Side-chain changes in a minibinder against Blautia methylmalonyl-CoA epimerase

The target is methylmalonyl-CoA epimerase from Blautia, possibly a single domain of the enzyme. Its site consists mostly of strands and loops, mixing charged side chains with aromatic and aliphatic ones.

Target sequence: MAKIDHAAIRTSSYEDAQKFFEDVFDMHMWREIGEKPERKCWFREGIQLCEVSAINTDAENGYDHISIAVDSVEKTMEKIKAYPVKPINDHWFSLPDGTRIELKLLANWKVND

The starting design is a 63-residue minibinder with three helices: GPLPPLDLNDPLVKRAKAIGYRLYRSEDYESFEDAVDITARELGVFDDPERKRLVYRGVVAAF

All structures and binding effects here are computed, and only experiments could confirm them. Each trial is compared with the working design, the best so far. Swaps are always in the binder, and the partners they touch belong to the target.

Trial 1 makes Phe32Tyr and Arg57Tyr. Phe32, in helix 2, rests on the target's Ile33, while Arg57, in helix 3, forms a salt bridge with Glu38. The pair is predicted to bind far worse. No reliable pose emerges, though losing the charge pair and adding a hydroxyl beside a hydrophobic partner are both plausible costs.

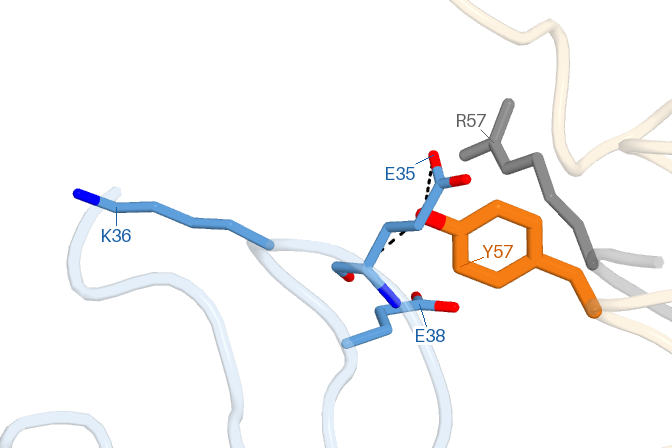
Arg57Tyr near target Glu35, Lys36 and Glu38, with the old side chain gray, the new one orange and target residues blue. Throughout, dashed lines are the polar contacts of just the one model drawn; the text counts only contacts that most of the models share.

Trial 2 combines Arg25His and Val60Gln. From helix 1, Arg25 touches the target's Val73 and His91 and pairs with Glu74 and Asp90. Val60, in helix 3, covers Ile33 and Gly34 and hydrogen-bonds through its backbone to Lys40. The variant underperforms badly in silico. Its placement is uncertain, but polar glutamine may be a poor match for the patch that valine covers.

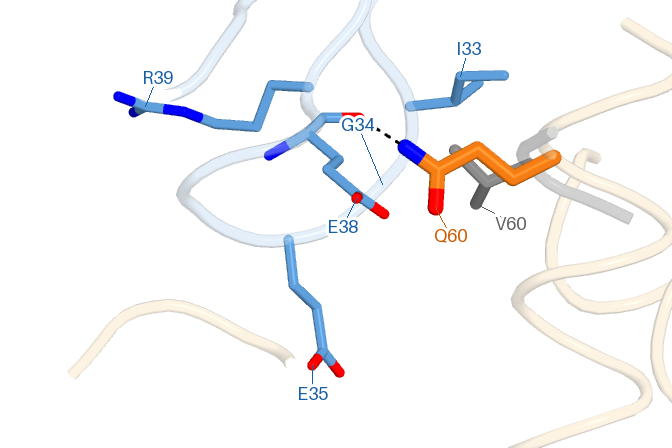
Val60Gln with target Ile33, Gly34, Glu35, Glu38 and Arg39.

Trial 3 introduces Tyr21Trp and Tyr29Glu. Tyr21, in helix 1, lies against the target's His91, and the loop residue Tyr29 hydrogen-bonds to Arg31. The result ranks worse. Glutamate could in principle pair with Arg31, but there is no dependable pose to show that or to explain the decline.

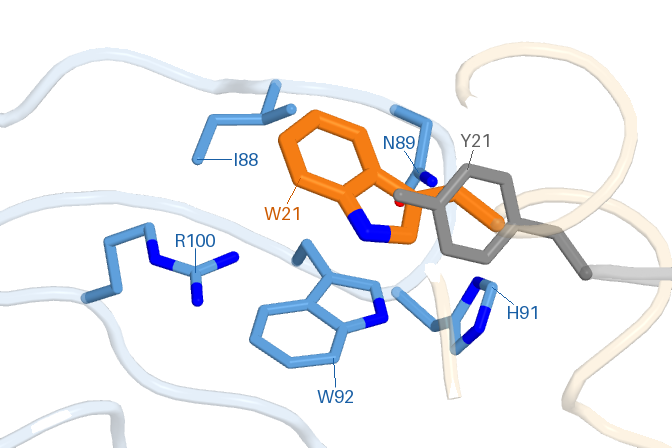
Tyr21Trp with target Ile88, Asn89, His91, Trp92 and Arg100.

Trial 4 makes Arg53Tyr and Phe63Asp. Arg53, in helix 3, has a salt bridge to the target's Glu35, and the terminal Phe63 touches Ile33. These swaps are predicted to be very damaging. The binding arrangement is unresolved, although replacing a ring with a charge beside Ile33 is probably unfavorable.

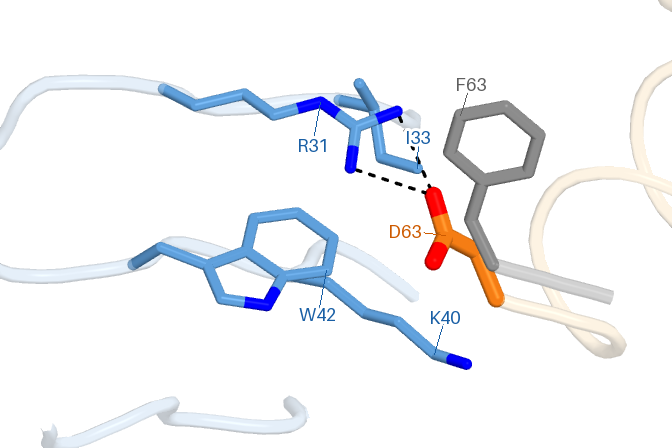
Phe63Asp with target Arg31, Ile33, Lys40 and Trp42.

Trial 5 pairs Arg25Leu with Tyr29Trp, changing the arginine that reaches the target's Val73, Glu74, Asp90 and His91 and the tyrosine bonded to Arg31. The modelled interaction gets much stronger, and this becomes the working design. Leu25 sits against His91 and Lys104, and Trp29 lies on Arg31. Binder Tyr21 gains a backbone hydrogen bond to His91, while Tyr24 gains contact and a hydrogen bond with Trp42. Helix 1 may seat better with leucine, making up for the lost salt bridges, but the two swaps share the credit.

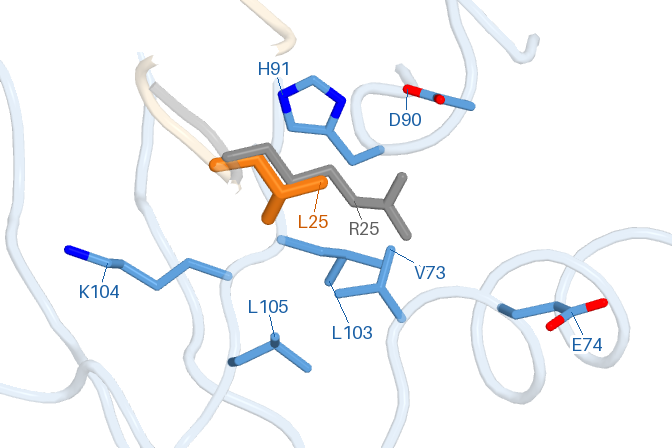
Arg25Leu with target Val73, Glu74, Asp90, His91, Leu103, Lys104 and Leu105.

Trial 6 adds Leu3Met and Gly58Ala. Leu3, in the opening loop, touches the target's Pro37, whereas Gly58, in helix 3, has no lasting partner. The variant outperforms the working design in silico, and both swaps are kept. Met3 reaches Glu38 as well as Pro37, and binder Val60 now also leans on Lys40. Ala58 stays clear of the target, so any benefit from it may come from steadying the helix.

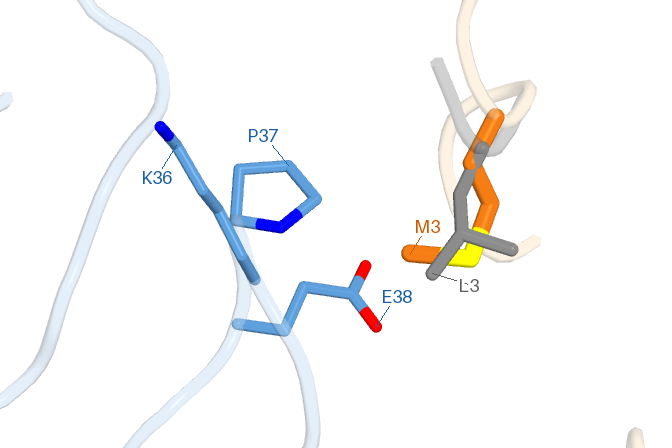
Leu3Met with target Lys36, Pro37 and Glu38.

Trial 7 makes Leu25Asn, Trp29Phe and Phe63Leu. In the current model, Leu25 touches the target's His91 and has a backbone hydrogen bond to Asn108, Trp29 lies on Arg31, and Phe63 meets Ile33 and Trp42. The combination ranks far worse. Asn25 only grazes Lys104 and Asn108, and Phe29 leaves Arg31. Leu63 keeps both partners and adds a backbone bond to Gln48. Binder Tyr21 and Tyr24 trade hydrogen bonds with His91 and Trp42 for ones with Glu102 and Arg31, suggesting that helix 1 shifts.

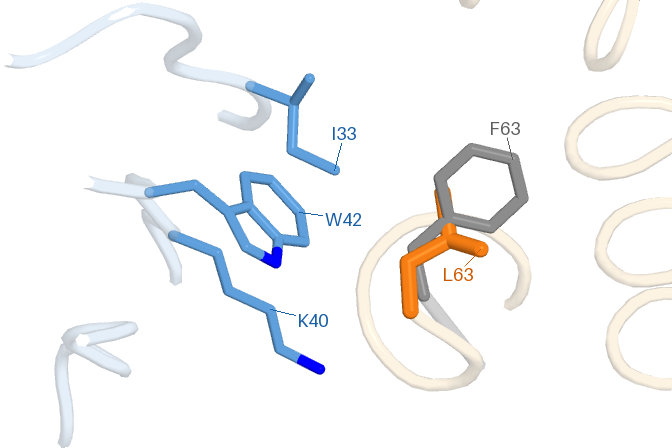
Phe63Leu with target Ile33, Lys40 and Trp42.

Trial 8 brings Phe32Ile, Arg53Thr and Phe63Trp. Both phenylalanines touch the target's Ile33, Phe63 also meets Trp42, and Arg53 pairs with Glu35. Predicted binding is much worse. Ile32 and Trp63 still reach Ile33, but Thr53 has no partner, and both Trp63 and binder Tyr24 are out of contact with Trp42. Reshaping this hydrophobic cluster may disturb the wider fit.

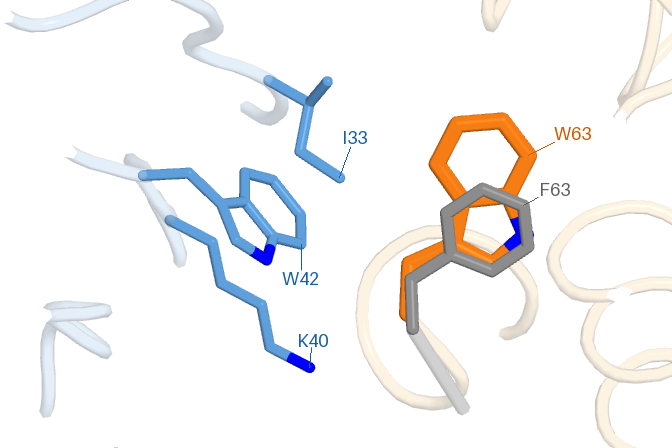
Phe63Trp with target Ile33, Lys40 and Trp42.

Trial 9 tests Met3His and Arg57Lys. Met3 lies along the target's Pro37 and Glu38, and Arg57 pairs with that same glutamate. The modelled interaction weakens sharply. Neither replacement holds a steady contact. Lysine keeps the charge, so arginine's reach and broad hydrogen-bonding tip may matter, though the loss of methionine could also be responsible.

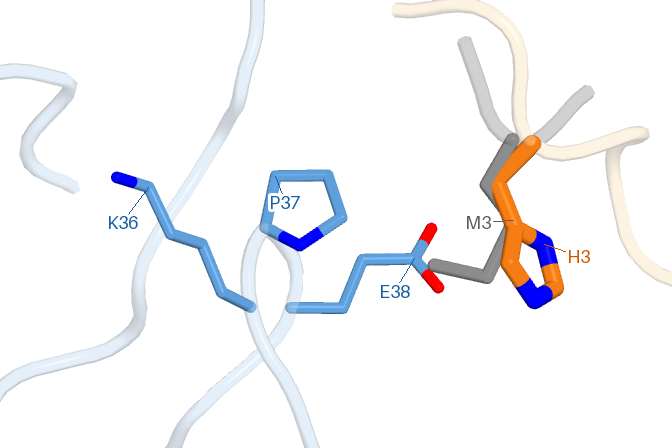
Met3His with target Lys36, Pro37 and Glu38.

Trial 10 makes Met3Ala and Phe63Tyr, at residues touching the target's Pro37 and Glu38, and Ile33 and Trp42, respectively. It underperforms by a wide margin in silico. The pose is too uncertain to read, but alanine is probably too short to replace methionine's contacts.

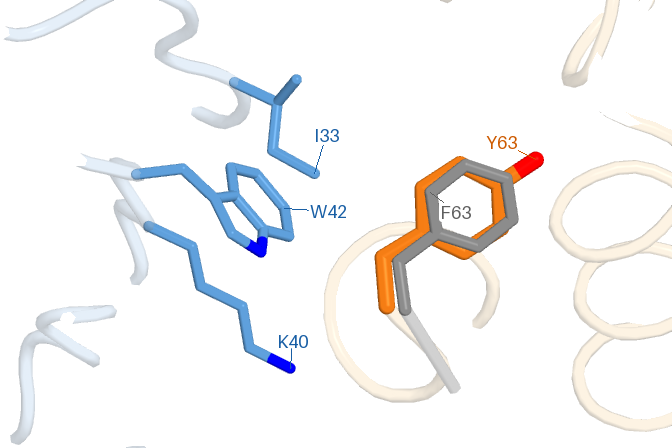
Phe63Tyr with target Ile33, Lys40 and Trp42.

Trial 11 combines Leu25Met, Tyr56Asp and Ala61Arg. Leu25 contacts the target's His91 and Asn108. In helix 3, Tyr56 covers Gly34 and Glu35 and hydrogen-bonds to the Gly34 backbone, while Ala61's backbone bonds to Lys40. The set is predicted to be highly damaging. Met25 touches His91 and Lys104 and Arg61 keeps the backbone bond, but Asp56 loses the target, and helix 1 loses hydrogen bonds to His91 and Trp42. A short acid likely suits this glutamate-rich loop poorly.

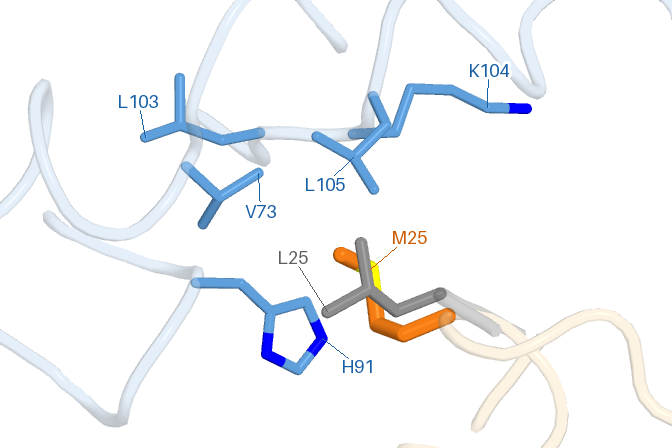
Leu25Met with target Val73, His91, Leu103, Lys104 and Leu105.

Trial 12 makes Leu25Val and Glu27Ala. Leu25 meets the target's His91 and Asn108, while the loop residue Glu27 touches Asn108 and forms salt bridges with Lys104 and Lys110. This variant is predicted to bind far worse. Val25 preserves leucine's contacts, but Ala27 retains only Asn108, making the missing charge pairs the likelier cause.

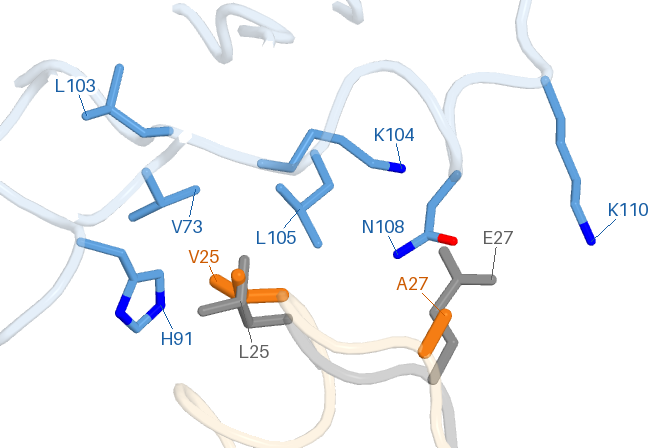
Leu25Val and Glu27Ala with target Val73, His91, Leu103, Lys104, Leu105, Asn108 and Lys110.

Trial 13 introduces Tyr21Leu, Arg53His and Phe63Tyr. Tyr21 lies against the target's His91 and Trp92, with a backbone bond to His91. Arg53 pairs with Glu35, and Phe63 touches Ile33 and Trp42. The variant ranks much worse. His53 hydrogen-bonds to Glu35, and Tyr63 keeps its neighbors while adding a backbone bond to Gln48. Leu21, however, loses Trp92 and the His91 bond, so an aromatic ring may fit better there.

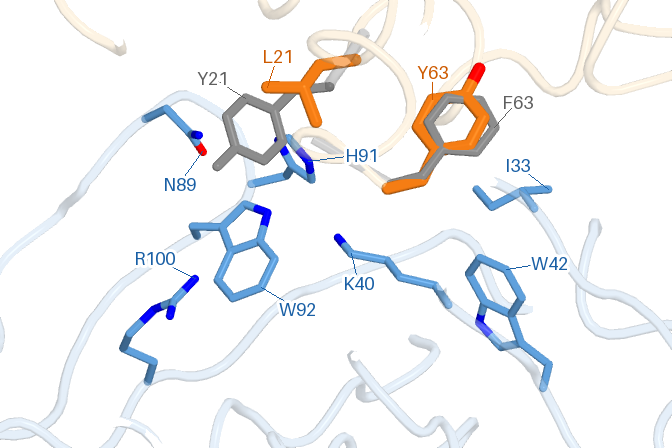
Phe63Tyr and Tyr21Leu with target Ile33, Lys40, Trp42, Asn89, His91, Trp92 and Arg100.

Trial 14 tries Leu25Ile and Val60Ser. Leu25 contacts the target's His91 and Asn108, and Val60 nestles among Ile33, Gly34 and Lys40. The modelled interaction becomes far weaker, with no trustworthy pose. As with glutamine earlier, a polar residue at position 60 may be costly, although neither was tested alone.

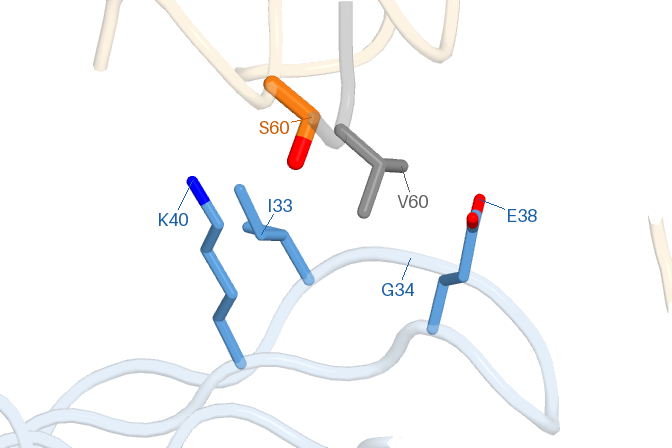
Val60Ser with target Ile33, Gly34, Glu38 and Lys40.

Trial 15 makes Met3Phe and Arg57Phe, replacing the methionine on the target's Pro37 and Glu38 and the arginine paired with Glu38. Predicted binding falls steeply. Phe3 finds no stable partner, and Phe57 just brushes Glu35 and Glu38. Rigid, uncharged rings seem poor substitutes along this acidic loop.

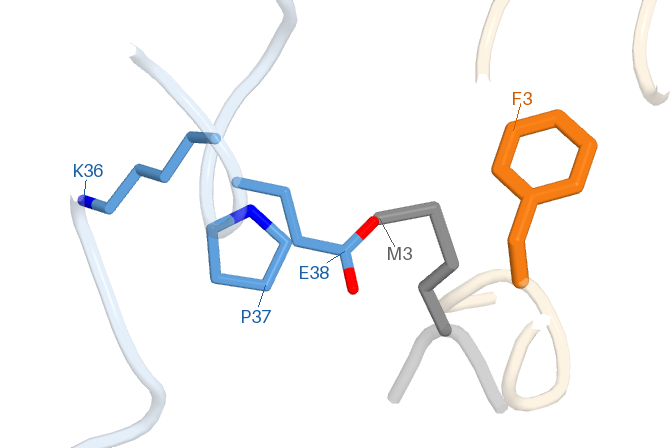
Met3Phe with target Lys36, Pro37 and Glu38.

Trial 16 combines Tyr24Asn, Arg53Lys and Ala61Asn. Tyr24, in helix 1, touches the target's Glu102 and Trp42 and hydrogen-bonds to the latter. Arg53 pairs with Glu35, and Ala61's backbone bonds to Lys40. The set is predicted to be advantageous and becomes the working design. Asn24 hydrogen-bonds to Glu102 and Lys104, engaging Lys104 through its backbone too. Asn61 keeps the Lys40 bond, while Lys53 and binder Tyr56 both leave Glu35. The new polar network is the likeliest source of the gain, since an amide can donate and accept hydrogen bonds. It also suggests that the Tyr24 contacts lost in several earlier trials are replaceable.

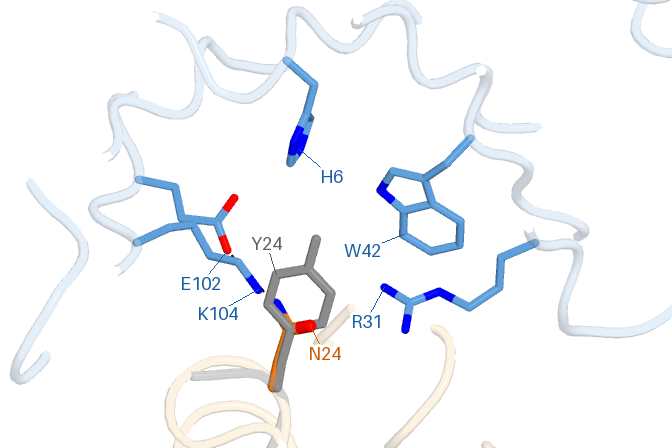
Tyr24Asn with target His6, Arg31, Trp42, Glu102 and Lys104.

Trial 17 makes Phe32Ser and Tyr56Phe. Phe32 rests on the target's Ile33, and Tyr56 covers Gly34 and hydrogen-bonds to its backbone. The pair underperforms heavily in silico. Ser32 still touches Ile33, and Phe56 meets Gly34 and Glu35, but without the hydrogen bond. Binder Asn24 and Leu25 each lose a contact with Lys104. The missing hydroxyl, the lost hydrophobic bulk at position 32, or both may be responsible.

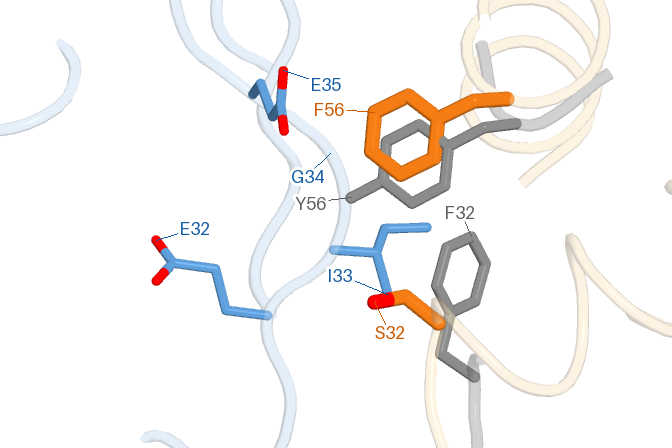
Tyr56Phe and Phe32Ser with target Glu32, Ile33, Gly34 and Glu35.

Trial 18 tests Glu27Asp and Lys52Tyr. Glu27 pairs with the target's Lys104 and Lys110 and touches Asn108, while Lys52, in helix 3, has no regular partner. The result ranks worse. Asp27 keeps only Lys110, probably because it is shorter, and Tyr52 makes no steady contact. Binder Leu25 also leaves Lys104, and a new salt bridge from binder Lys53 to Glu35 evidently does not compensate.

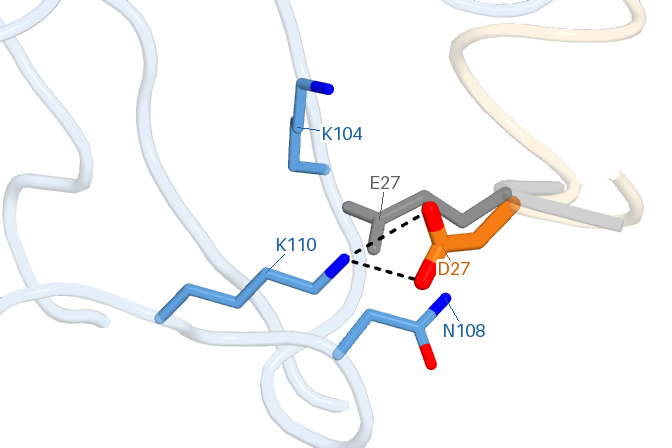
Glu27Asp with target Lys104, Asn108 and Lys110.

Trial 19 repeats Glu27Asp and Lys52Tyr and adds Trp29Phe, at a tryptophan that now only skims the target's Arg31. The combination is predicted to be tolerated, ranking about level, and the working design stays unchanged. Asp27 again pairs only with Lys110, Tyr52 remains unengaged, and binder Met3 slips off Pro37, but Phe29 settles against Arg31. Trp29Phe is the only difference from trial 18, so it appears to offset that loss. This may depend on context, since Phe29 has no such contact in trial 7.

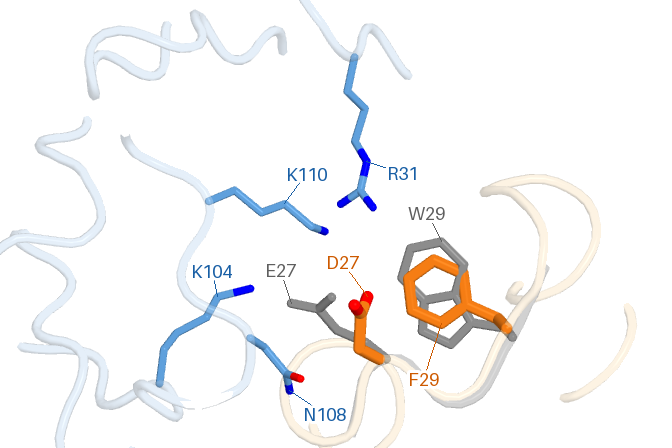
Glu27Asp and Trp29Phe with target Arg31, Lys104, Asn108 and Lys110.

The best design overall comes from trial 16 and carries Leu3Met, Tyr24Asn, Arg25Leu, Tyr29Trp, Arg53Lys, Gly58Ala and Ala61Asn. It ranks far better than the start, and its interface is predicted with confidence.

Final sequence: GPMPPLDLNDPLVKRAKAIGYRLNLSEDWESFEDAVDITARELGVFDDPERKKLVYRAVVNAF

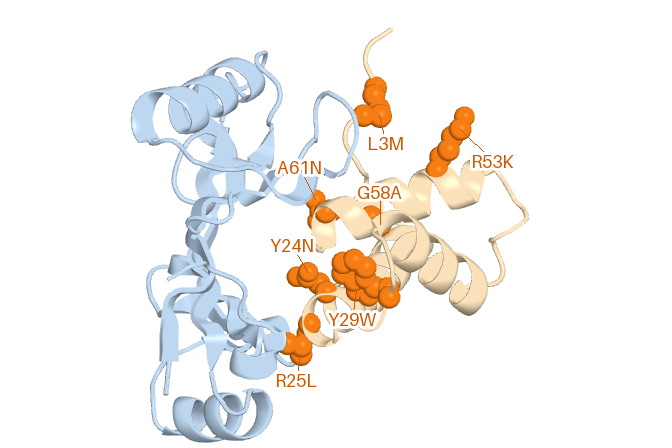
The final complex, with the target pale blue, the binder pale orange and side chains that differ from the start as orange spheres.

The predictions favor a binder that holds both the target's strands and its acidic loop, though the grouped swaps leave each position's share uncertain. On the strand side, they favor tyrosine at binder position 21 against His91 and Trp92, asparagine at 24 bonding to Glu102 and Lys104, and leucine at 25 beside His91 and Lys104. Glutamate at 27 is long enough to reach both Lys104 and Lys110, and an aromatic residue suits position 29 near Arg31.

Around the target's Ile33, the preferred side chains are hydrophobic: binder Phe32, Val60 and Phe63. Along the loop, the models favor binder Tyr56 bonding to the Gly34 backbone, Arg57 pairing with Glu38, and flexible Met3 over Pro37 and Glu38. Positions 60 and 61 hold Lys40 through their backbones, while the salt bridge from position 53 appears dispensable. The predictions argue against polar replacements around Ile33, rings at 3 or 57, and removing the charge at 27. Even conservative changes such as Arg57Lys and Tyr56Phe deserve caution, as both lose a specific polar contact in variants predicted to bind far worse.